The target is a cytosolic fatty-acid binding proteins domain-containing protein from Bombyx mori.

Target sequence: MSFLGKKYTFDRGENFDEFLKLIGLPEDQIQKHFQFKPTTTLIKEGDKYKIITVHNDDTKETVFESGVPFDETIDGGLKLKTTYTVDGNTVTQVIEHPNGNTTFKREYSDTELKVTITAENWDGTAYQYYNA

Starting antibody Fv, numbered sequentially along each chain: VH: QVQLVQSGAEVKKPGASVKVSCKAFGYTFTKAMIHWVRQAPGQGLEWVGWITGRNGNTRYAQKFQGRVTMTRDTSISTAYMELSRLRSDDTAVYYCARDPSIIFGYYFDYWGQGTMVTVSS VL: DIQMTQSPSSVSASVGDRVTIACQASQSISYFLNWYQQRPGKAPQLLIYKASTLQSGVPSRFSGSGSGTDFTLTINSLQPEDFATYYCQQGFDEPLTFGGGTKLEIK

In silico complex, binder last:
Amino acid sequence: MSFLGKKYTFDRGENFDEFLKLIGLPEDQIQKHFQFKPTTTLIKEGDKYKIITVHNDDTKETVFESGVPFDETIDGGLKLKTTYTVDGNTVTQVIEHPNGNTTFKREYSDTELKVTITAENWDGTAYQYYNA
Amino acid sequence: QVQLVQSGAEVKKPGASVKVSCKAFGYTFTKAMIHWVRQAPGQGLEWVGWITGRNGNTRYAQKFQGRVTMTRDTSISTAYMELSRLRSDDTAVYYCARDPSIIFGYYFDYWGQGTMVTVSS
Amino acid sequence: DIQMTQSPSSVSASVGDRVTIACQASQSISYFLNWYQQRPGKAPQLLIYKASTLQSGVPSRFSGSGSGTDFTLTINSLQPEDFATYYCQQGFDEPLTFGGGTKLEIK
Repeated sequence: MSFLGKKYTFDRGENFDEFLKLIGLPEDQIQKHFQFKPTTTLIKEGDKYKIITVHNDDTKETVFESGVPFDETIDGGLKLKTTYTVDGNTVTQVIEHPNGNTTFKREYSDTELKVTITAENWDGTAYQYYNA
Repeated sequence: QVQLVQSGAEVKKPGASVKVSCKAFGYTFTKAMIHWVRQAPGQGLEWVGWITGRNGNTRYAQKFQGRVTMTRDTSISTAYMELSRLRSDDTAVYYCARDPSIIFGYYFDYWGQGTMVTVSS
Repeated sequence: DIQMTQSPSSVSASVGDRVTIACQASQSISYFLNWYQQRPGKAPQLLIYKASTLQSGVPSRFSGSGSGTDFTLTINSLQPEDFATYYCQQGFDEPLTFGGGTKLEIK
């Protein structure tokens, strides 16, 4: 799979600022989010996968097994029950919340990563685009 | 305008149960959580638990586990909290509060007026 | 459980004063700190959520700051209606917990 191990660099978002406001991210954190372009890499290690994201000198590594729920640590230690599912070139992340699930659908190609963001209680859609 | 309207004050004897209602107005009931928070006279605030409007799932503070039951009726946009085996230290004002959060954190943006529950012999 | 410590427990101030109330968490709660105002005999009302975001309809003389373990509520130019009890609350992890309150009294 040519997308495994490849470094994707953030290019642009569509409606992503509205998503950040929806989840109640403070305005200064929204501004910080847009100051630096993150990079992300998907690695397969045996039966597991690893997503490595580098943003503003911070590195986050997430190890998962396809279809297996776990408590994912986000935003300074907040733990949310999360399931990643790998299907071909698509990795779908579902984050559980009492008010409805949020979904990050990652579609990898040789040159681009497209992330589609939806939530059960939100009628909008957000997008992020990364270039290889 | 979001508004939460609670049932009236209750006087109970130790060992009884109480059921408090919280009727919601001005938003889609199934899109938010209802938390219950209590305040003993002259004291601070204590979280009891939550129920989702969406599917009725609940979470209770461990202190209340086994004594509290939260339910809801989506047809009338109403949440309920029932507390059993009442003791004198359950005397408090019980508030319902709306939590509209979707993915990160919890906060209570609108509160009911409170329901005084007095437990005395 | 995450303990929330407010200081001071009470403060006397005059109309027009600037008041600062502190809230400290026993572990990092990132920005998941909320502030409520409770007037005597009334339900609490949300002032600020997620450390610094003002709730709709709350006057701009209220502000919040901080992250991690240390948080501050600031009230600039106190008004007569601001004399109340103020609570911080962490929305990070269950059980959700409140600070002990700060009673703001007129002097």

All structures and outcomes here are computational predictions, and none has been confirmed by experiment.

## Heavy A32S/T52F

Heavy A32S/T52F ranks far lower than the start, which remains the working design. Heavy T52 rests against target P98, while heavy A32 only grazes target N99. A phenyl ring may crowd this loop, but the mutant has no reliable pose to show which edit is responsible.

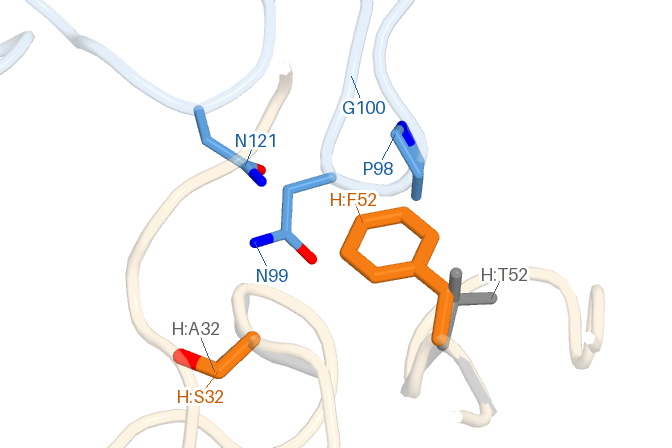
Heavy A32S/T52F laid onto the earlier pose, with old side chains gray, new ones orange and target P98, N99, G100 and N121 blue. Here and below, any dashes link polar atoms that lie close in one sampled model; some don't hold up in repeat predictions, and the text doesn't count them.

## Heavy S101Y/light T53M

Heavy S101Y/light T53M leaves the ranking about level and is not kept. The tyrosine preserves the backbone hydrogen bond to target N99 and adds packing on H97 and P98, while the methionine only brushes the target. Other contacts form with target H97, but heavy K31 leaves target N121.

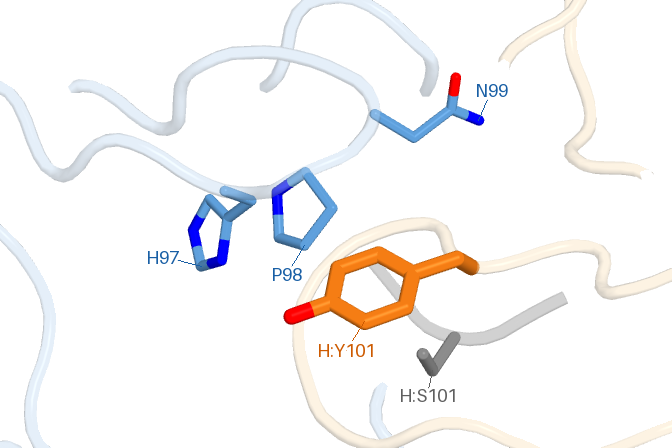
Heavy S101Y beside target H97, P98 and N99.

## Heavy F104M/light S30G

Heavy F104M/light S30G is computed to be favorable and becomes the working design. In CDR-H3, methionine keeps the ring's contacts with target I23 and I74 but gives up D75 and L78, and heavy S101 gains a backbone hydrogen bond to target H97. Light position 30 skims target G76 either way. A flexible chain may suit this hydrophobic patch better than a ring, though the two edits are not separated.

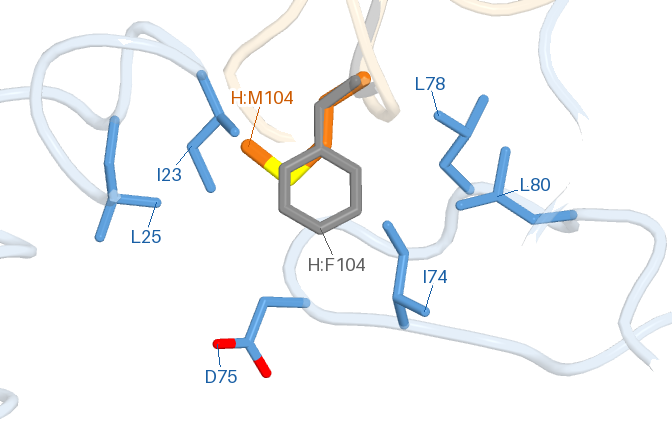
Heavy F104M among target I23, I74, D75 and L78.

## Heavy T52M/light G30S

Heavy T52M/light G30S ranks far lower and is dropped. The pose shifts: methionine lies against target N99 and N121 instead of P98, and heavy M33 loses its packing on target P98 and backbone hydrogen bond to N99. The restored serine hardly meets the target, suggesting that the larger hydrophobic residue at heavy 52 displaces the antibody.

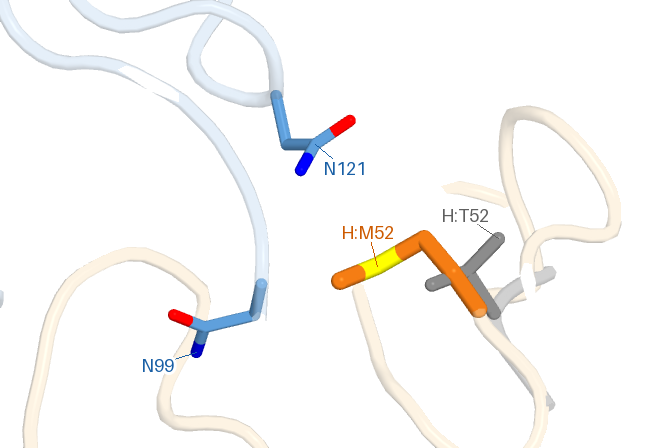
Heavy T52M near target N99 and N121, with the old binder laid onto the new pose.

## Heavy R54Q/I103L

Heavy R54Q/I103L ranks higher, and both edits carry forward. Glutamine trades a salt bridge with target E120 for a hydrogen bond to N121. Leucine keeps target I23 and T102 but reaches I95 instead of F19, plausibly because it branches farther from the backbone. Several backbone hydrogen bonds rearrange, with heavy G105 now bonding to target H97, and heavy Y106 settles against target P98. Either edit could supply the gain.

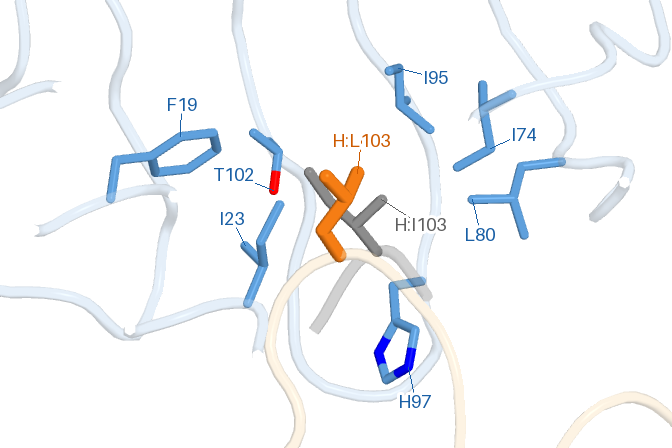
Heavy I103L among target F19, I23, I95 and T102.

## Light F32V

Light F32V is computed to be strongly unfavorable, so phenylalanine stays. Its ring in CDR-L1 covers target G76 and L78, whereas valine scarcely reaches G76. Heavy-chain contacts with target N121 and I74 also disappear. Hydrophobic character without the ring's reach appears insufficient here.

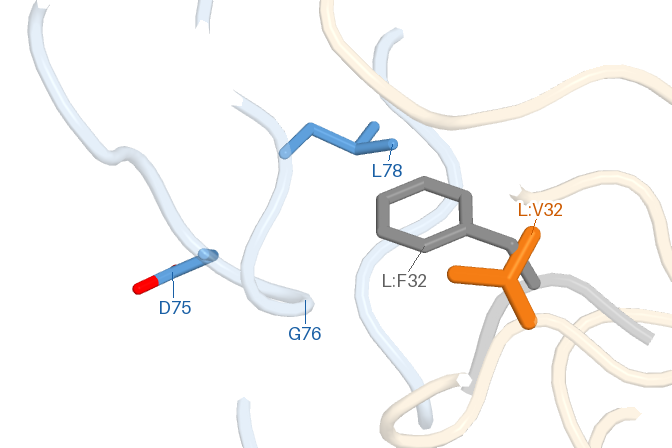
Light F32V beside target D75, G76 and L78.

## Heavy L103S/light F92W

With heavy L103S/light F92W, the mutant ranks lower and is set aside. Serine retains target I23 and hydrogen-bonds to T102 but loses I95. Tryptophan adds target G76 to the existing G77 and L78 contacts, while light Y31 loses packing on target D75. The new hydrogen bond may not repay the lost hydrophobic burial, although the larger ring could also cost something.

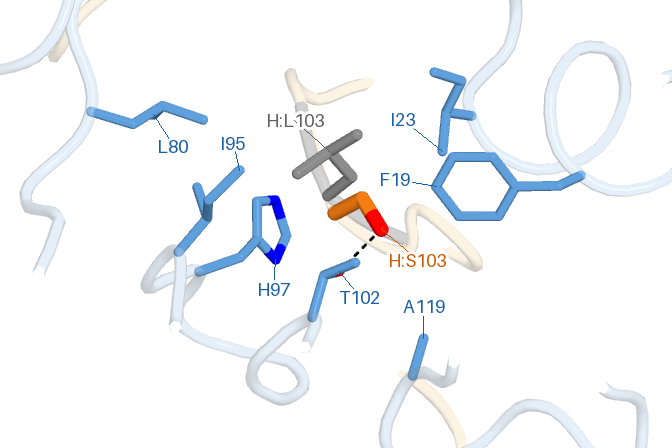
Heavy L103S among target I23, I95, H97 and T102.

## Heavy L103I/light Y31F

Heavy L103I/light Y31F is computed to be unfavorable and is not adopted. Isoleucine returns to target F19 at the expense of I95. Phenylalanine preserves the tyrosine's packing on target P26, D75 and G76, but lacks the hydroxyl to hydrogen-bond with D75. Both losses are plausible causes.

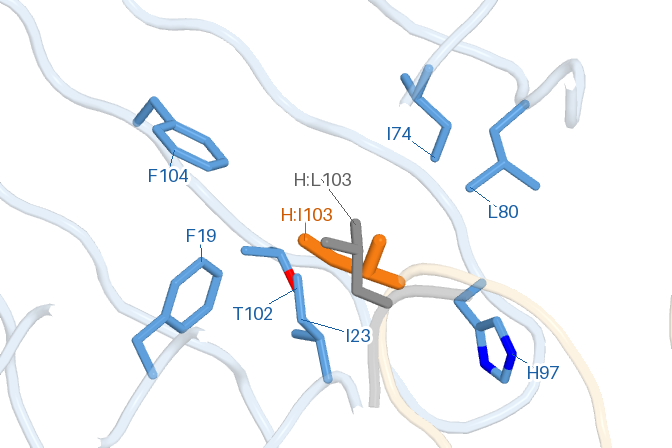
Heavy L103I near target F19, I23, I74 and T102.

## Heavy G105I/light Y31N

Heavy G105I/light Y31N ranks far lower, leaving the working design unchanged. No dependable pose emerges, so only the old contacts offer clues. Heavy G105 makes a backbone hydrogen bond to target H97, where a branched side chain may not fit. Asparagine probably cannot replace the tyrosine's broad contact with target P26, D75 and G76.

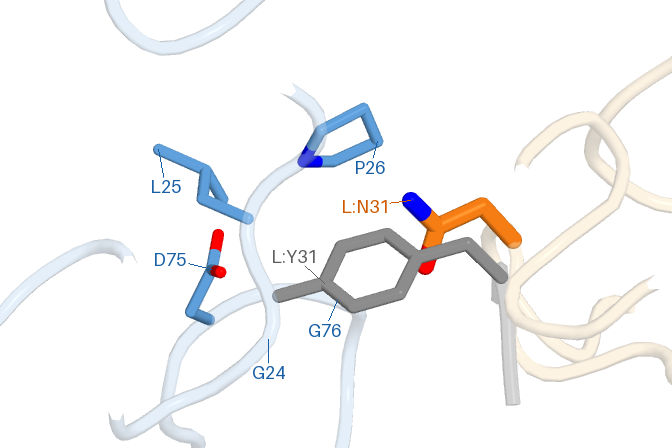
Light Y31N with target P26, D75 and G76.

## Heavy K31Y/P100V

The heavy K31Y/P100V mutant ranks lower and is discarded. Tyrosine still lies against target N121 but loses the lysine's salt bridge with D123 and backbone hydrogen bond to N99. Heavy position 100 stays marginal to the interface, yet replacing proline may reshape CDR-H3, which loses packing on target N121, T102 and I74.

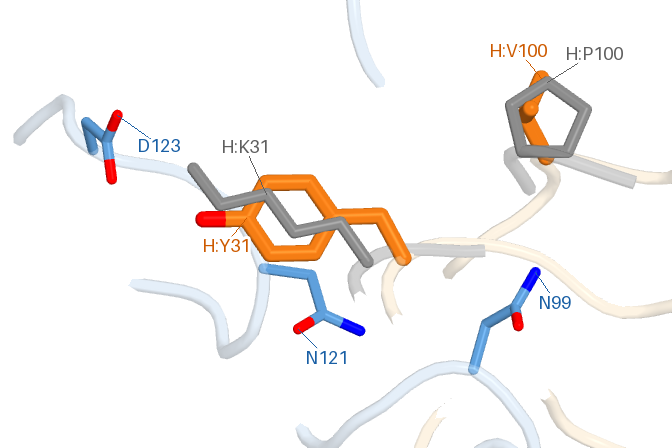
Heavy K31Y/P100V near target N99, N121 and D123.

## Light F92L

Light F92L is computed to be highly unfavorable and is rejected. The CDR-L3 ring spans target G77 and L78, while leucine holds only L78. The heavy chain also loses packing on target I74 and P98 and a backbone hydrogen bond to H97, suggesting that this ring helps seat both chains.

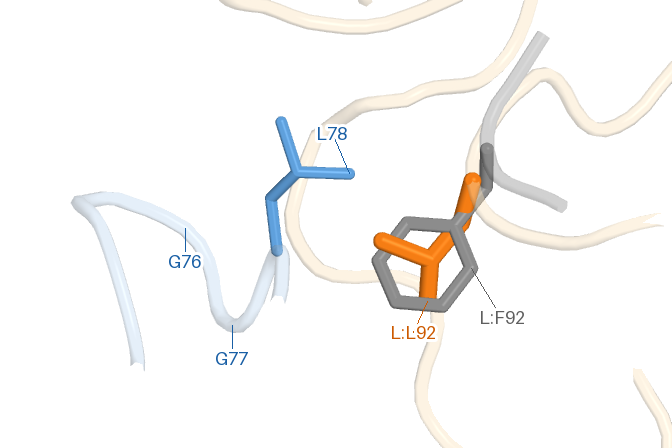
Light F92L beside target G76, G77 and L78.

## Heavy L103I/light G30S

The double reversion heavy L103I/light G30S ranks lower and is not kept. Isoleucine again exchanges target I95 for F19, while serine now presses against target G76. Heavy Q54 also loses its hydrogen bond to target N121. A second decline with isoleucine supports leucine at heavy 103, though neither mutant isolates it.

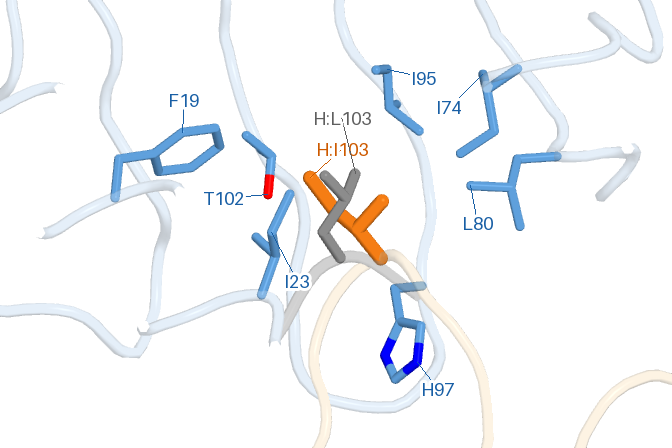
Heavy L103I among target F19, I23, I95 and T102.

## Heavy M104L

Heavy M104L ranks higher and joins the working design. Leucine keeps target I23 and contacts L78 in place of I74. The gain belongs to this edit alone, perhaps because a compact, branched chain fits between the target's helix and strand with less flexibility to lose than methionine.

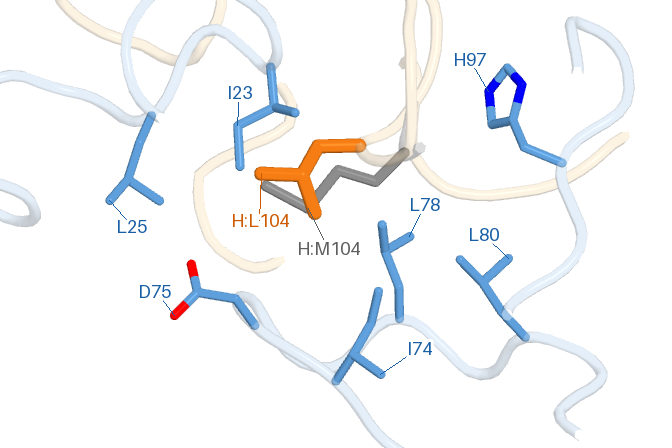
Heavy M104L among target I23, I74, L78 and L80.

## Light Y31W/S52R

Light Y31W/S52R is computed to be roughly neutral and is not carried forward. Tryptophan gains target L25 but loses Q29 and the hydrogen bond to D75. Arginine adds packing on target P26 and a salt bridge with D28. Gains and losses may cancel, or the salt bridge may simply be worth little.

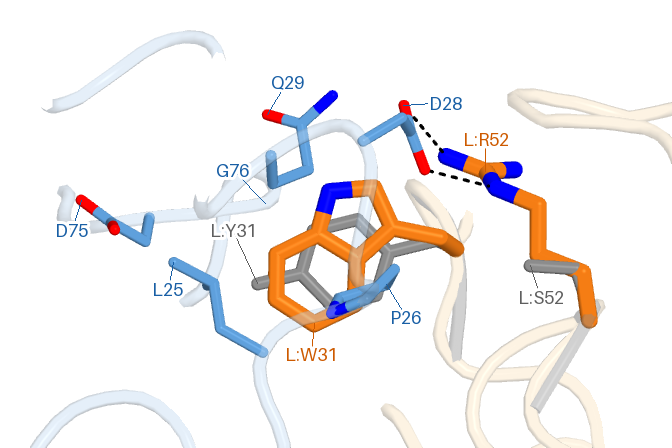
Light Y31W/S52R near target L25, P26, D28, Q29 and D75.

## Heavy T52E/Y106F

Heavy T52E/Y106F ranks about the same, so the working design stands. Phenylalanine maintains the contact with target P98, suggesting that the tyrosine hydroxyl is dispensable. Glutamate only grazes target P98, and heavy Q54 loses its hydrogen bond to target N121. Unlike phenylalanine or methionine at heavy 52, a charged chain may be accommodated by facing solvent.

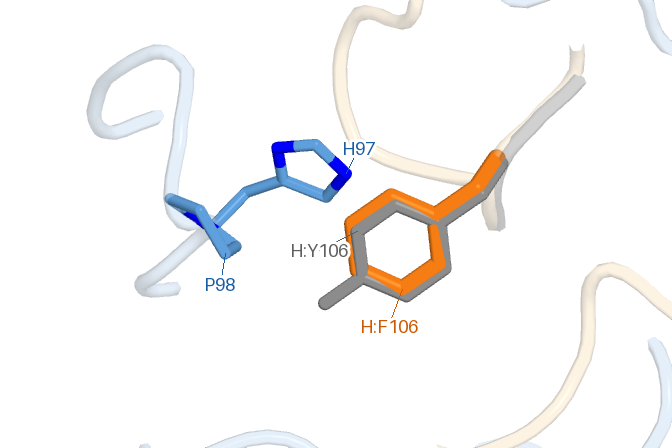
Heavy Y106F beside target H97 and P98.

## Heavy K31E/light F32K

Heavy K31E/light F32K is computed to be very unfavorable and is dropped. The mutant cannot be placed reliably, but both edits are chemically suspect. Glutamate puts a negative charge where lysine pairs with target D123, and the new lysine replaces a ring lying on target G76 and hydrophobic L78.

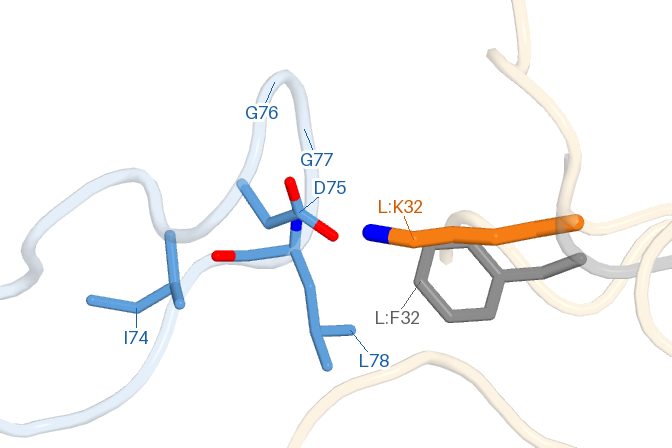
Light F32K with target D75, G76 and L78.

## Heavy L104F

Heavy L104F ranks far lower, and leucine is retained. The ring keeps target I23 and L78 and adds L25, I74 and L80. However, heavy L103 loses target I74, heavy G105 loses its backbone hydrogen bond to target H97, and light K50 leaves target G24. The extra bulk seems to gain its contacts by unseating other residues.

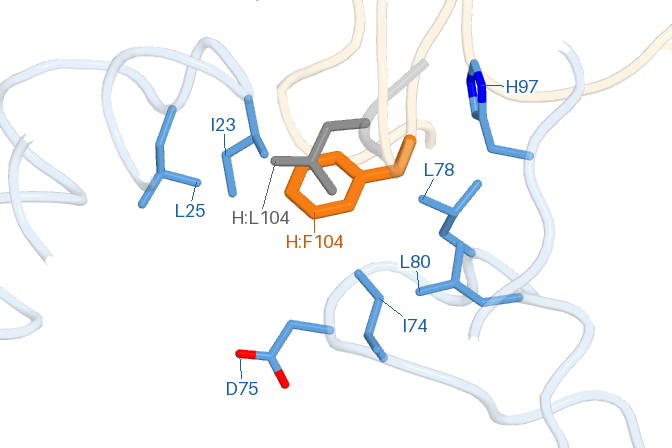
Heavy L104F among target I23, L25, I74, L78 and L80.

## What the predictions favor

The best design carries heavy R54Q/I103L/F104L and light S30G. It ranks far higher than the start, with a confidently predicted interface.

Final sequence: VH: QVQLVQSGAEVKKPGASVKVSCKAFGYTFTKAMIHWVRQAPGQGLEWVGWITGQNGNTRYAQKFQGRVTMTRDTSISTAYMELSRLRSDDTAVYYCARDPSILLGYYFDYWGQGTMVTVSS VL: DIQMTQSPSSVSASVGDRVTIACQASQSIGYFLNWYQQRPGKAPQLLIYKASTLQSGVPSRFSGSGSGTDFTLTINSLQPEDFATYYCQQGFDEPLTFGGGTKLEIK

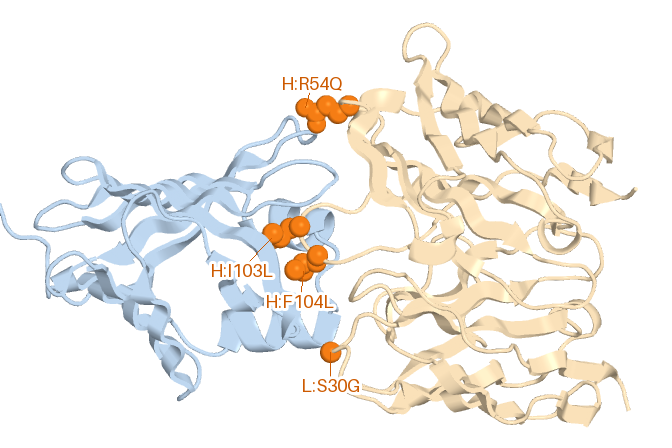
The final complex, with the target pale blue, the binder pale orange and side chains that differ from the start as orange spheres.

The predictions favor medium-sized aliphatic side chains in CDR-H3: leucine at heavy 103 against target I23, I74, I95 and T102, and leucine at heavy 104 against target I23 and L78. Light 32 and 92 favor aromatic rings over target G76 to L78. Single edits support the choices at heavy 104, light 32 and light 92 most directly.

Paired edits suggest keeping a positive charge at heavy 31 for target D123, glycine at heavy 105 beside target H97, and an aromatic at light 31, where tyrosine hydrogen-bonds to target D75. Heavy Q54 and light G30 belong to favorable pairs, but their individual value is unresolved. Heavy 101 and 106 and light 52 and 53 appear to tolerate the substitutions tried.

The predictions disfavor phenylalanine at heavy 104 and smaller aliphatic replacements for the rings at light 32 and 92. With less certainty, they also disfavor large hydrophobic residues at heavy 52 and serine or isoleucine at heavy 103. Added contacts alone are a poor guide, so each edit should also be judged by what it disturbs elsewhere in the interface.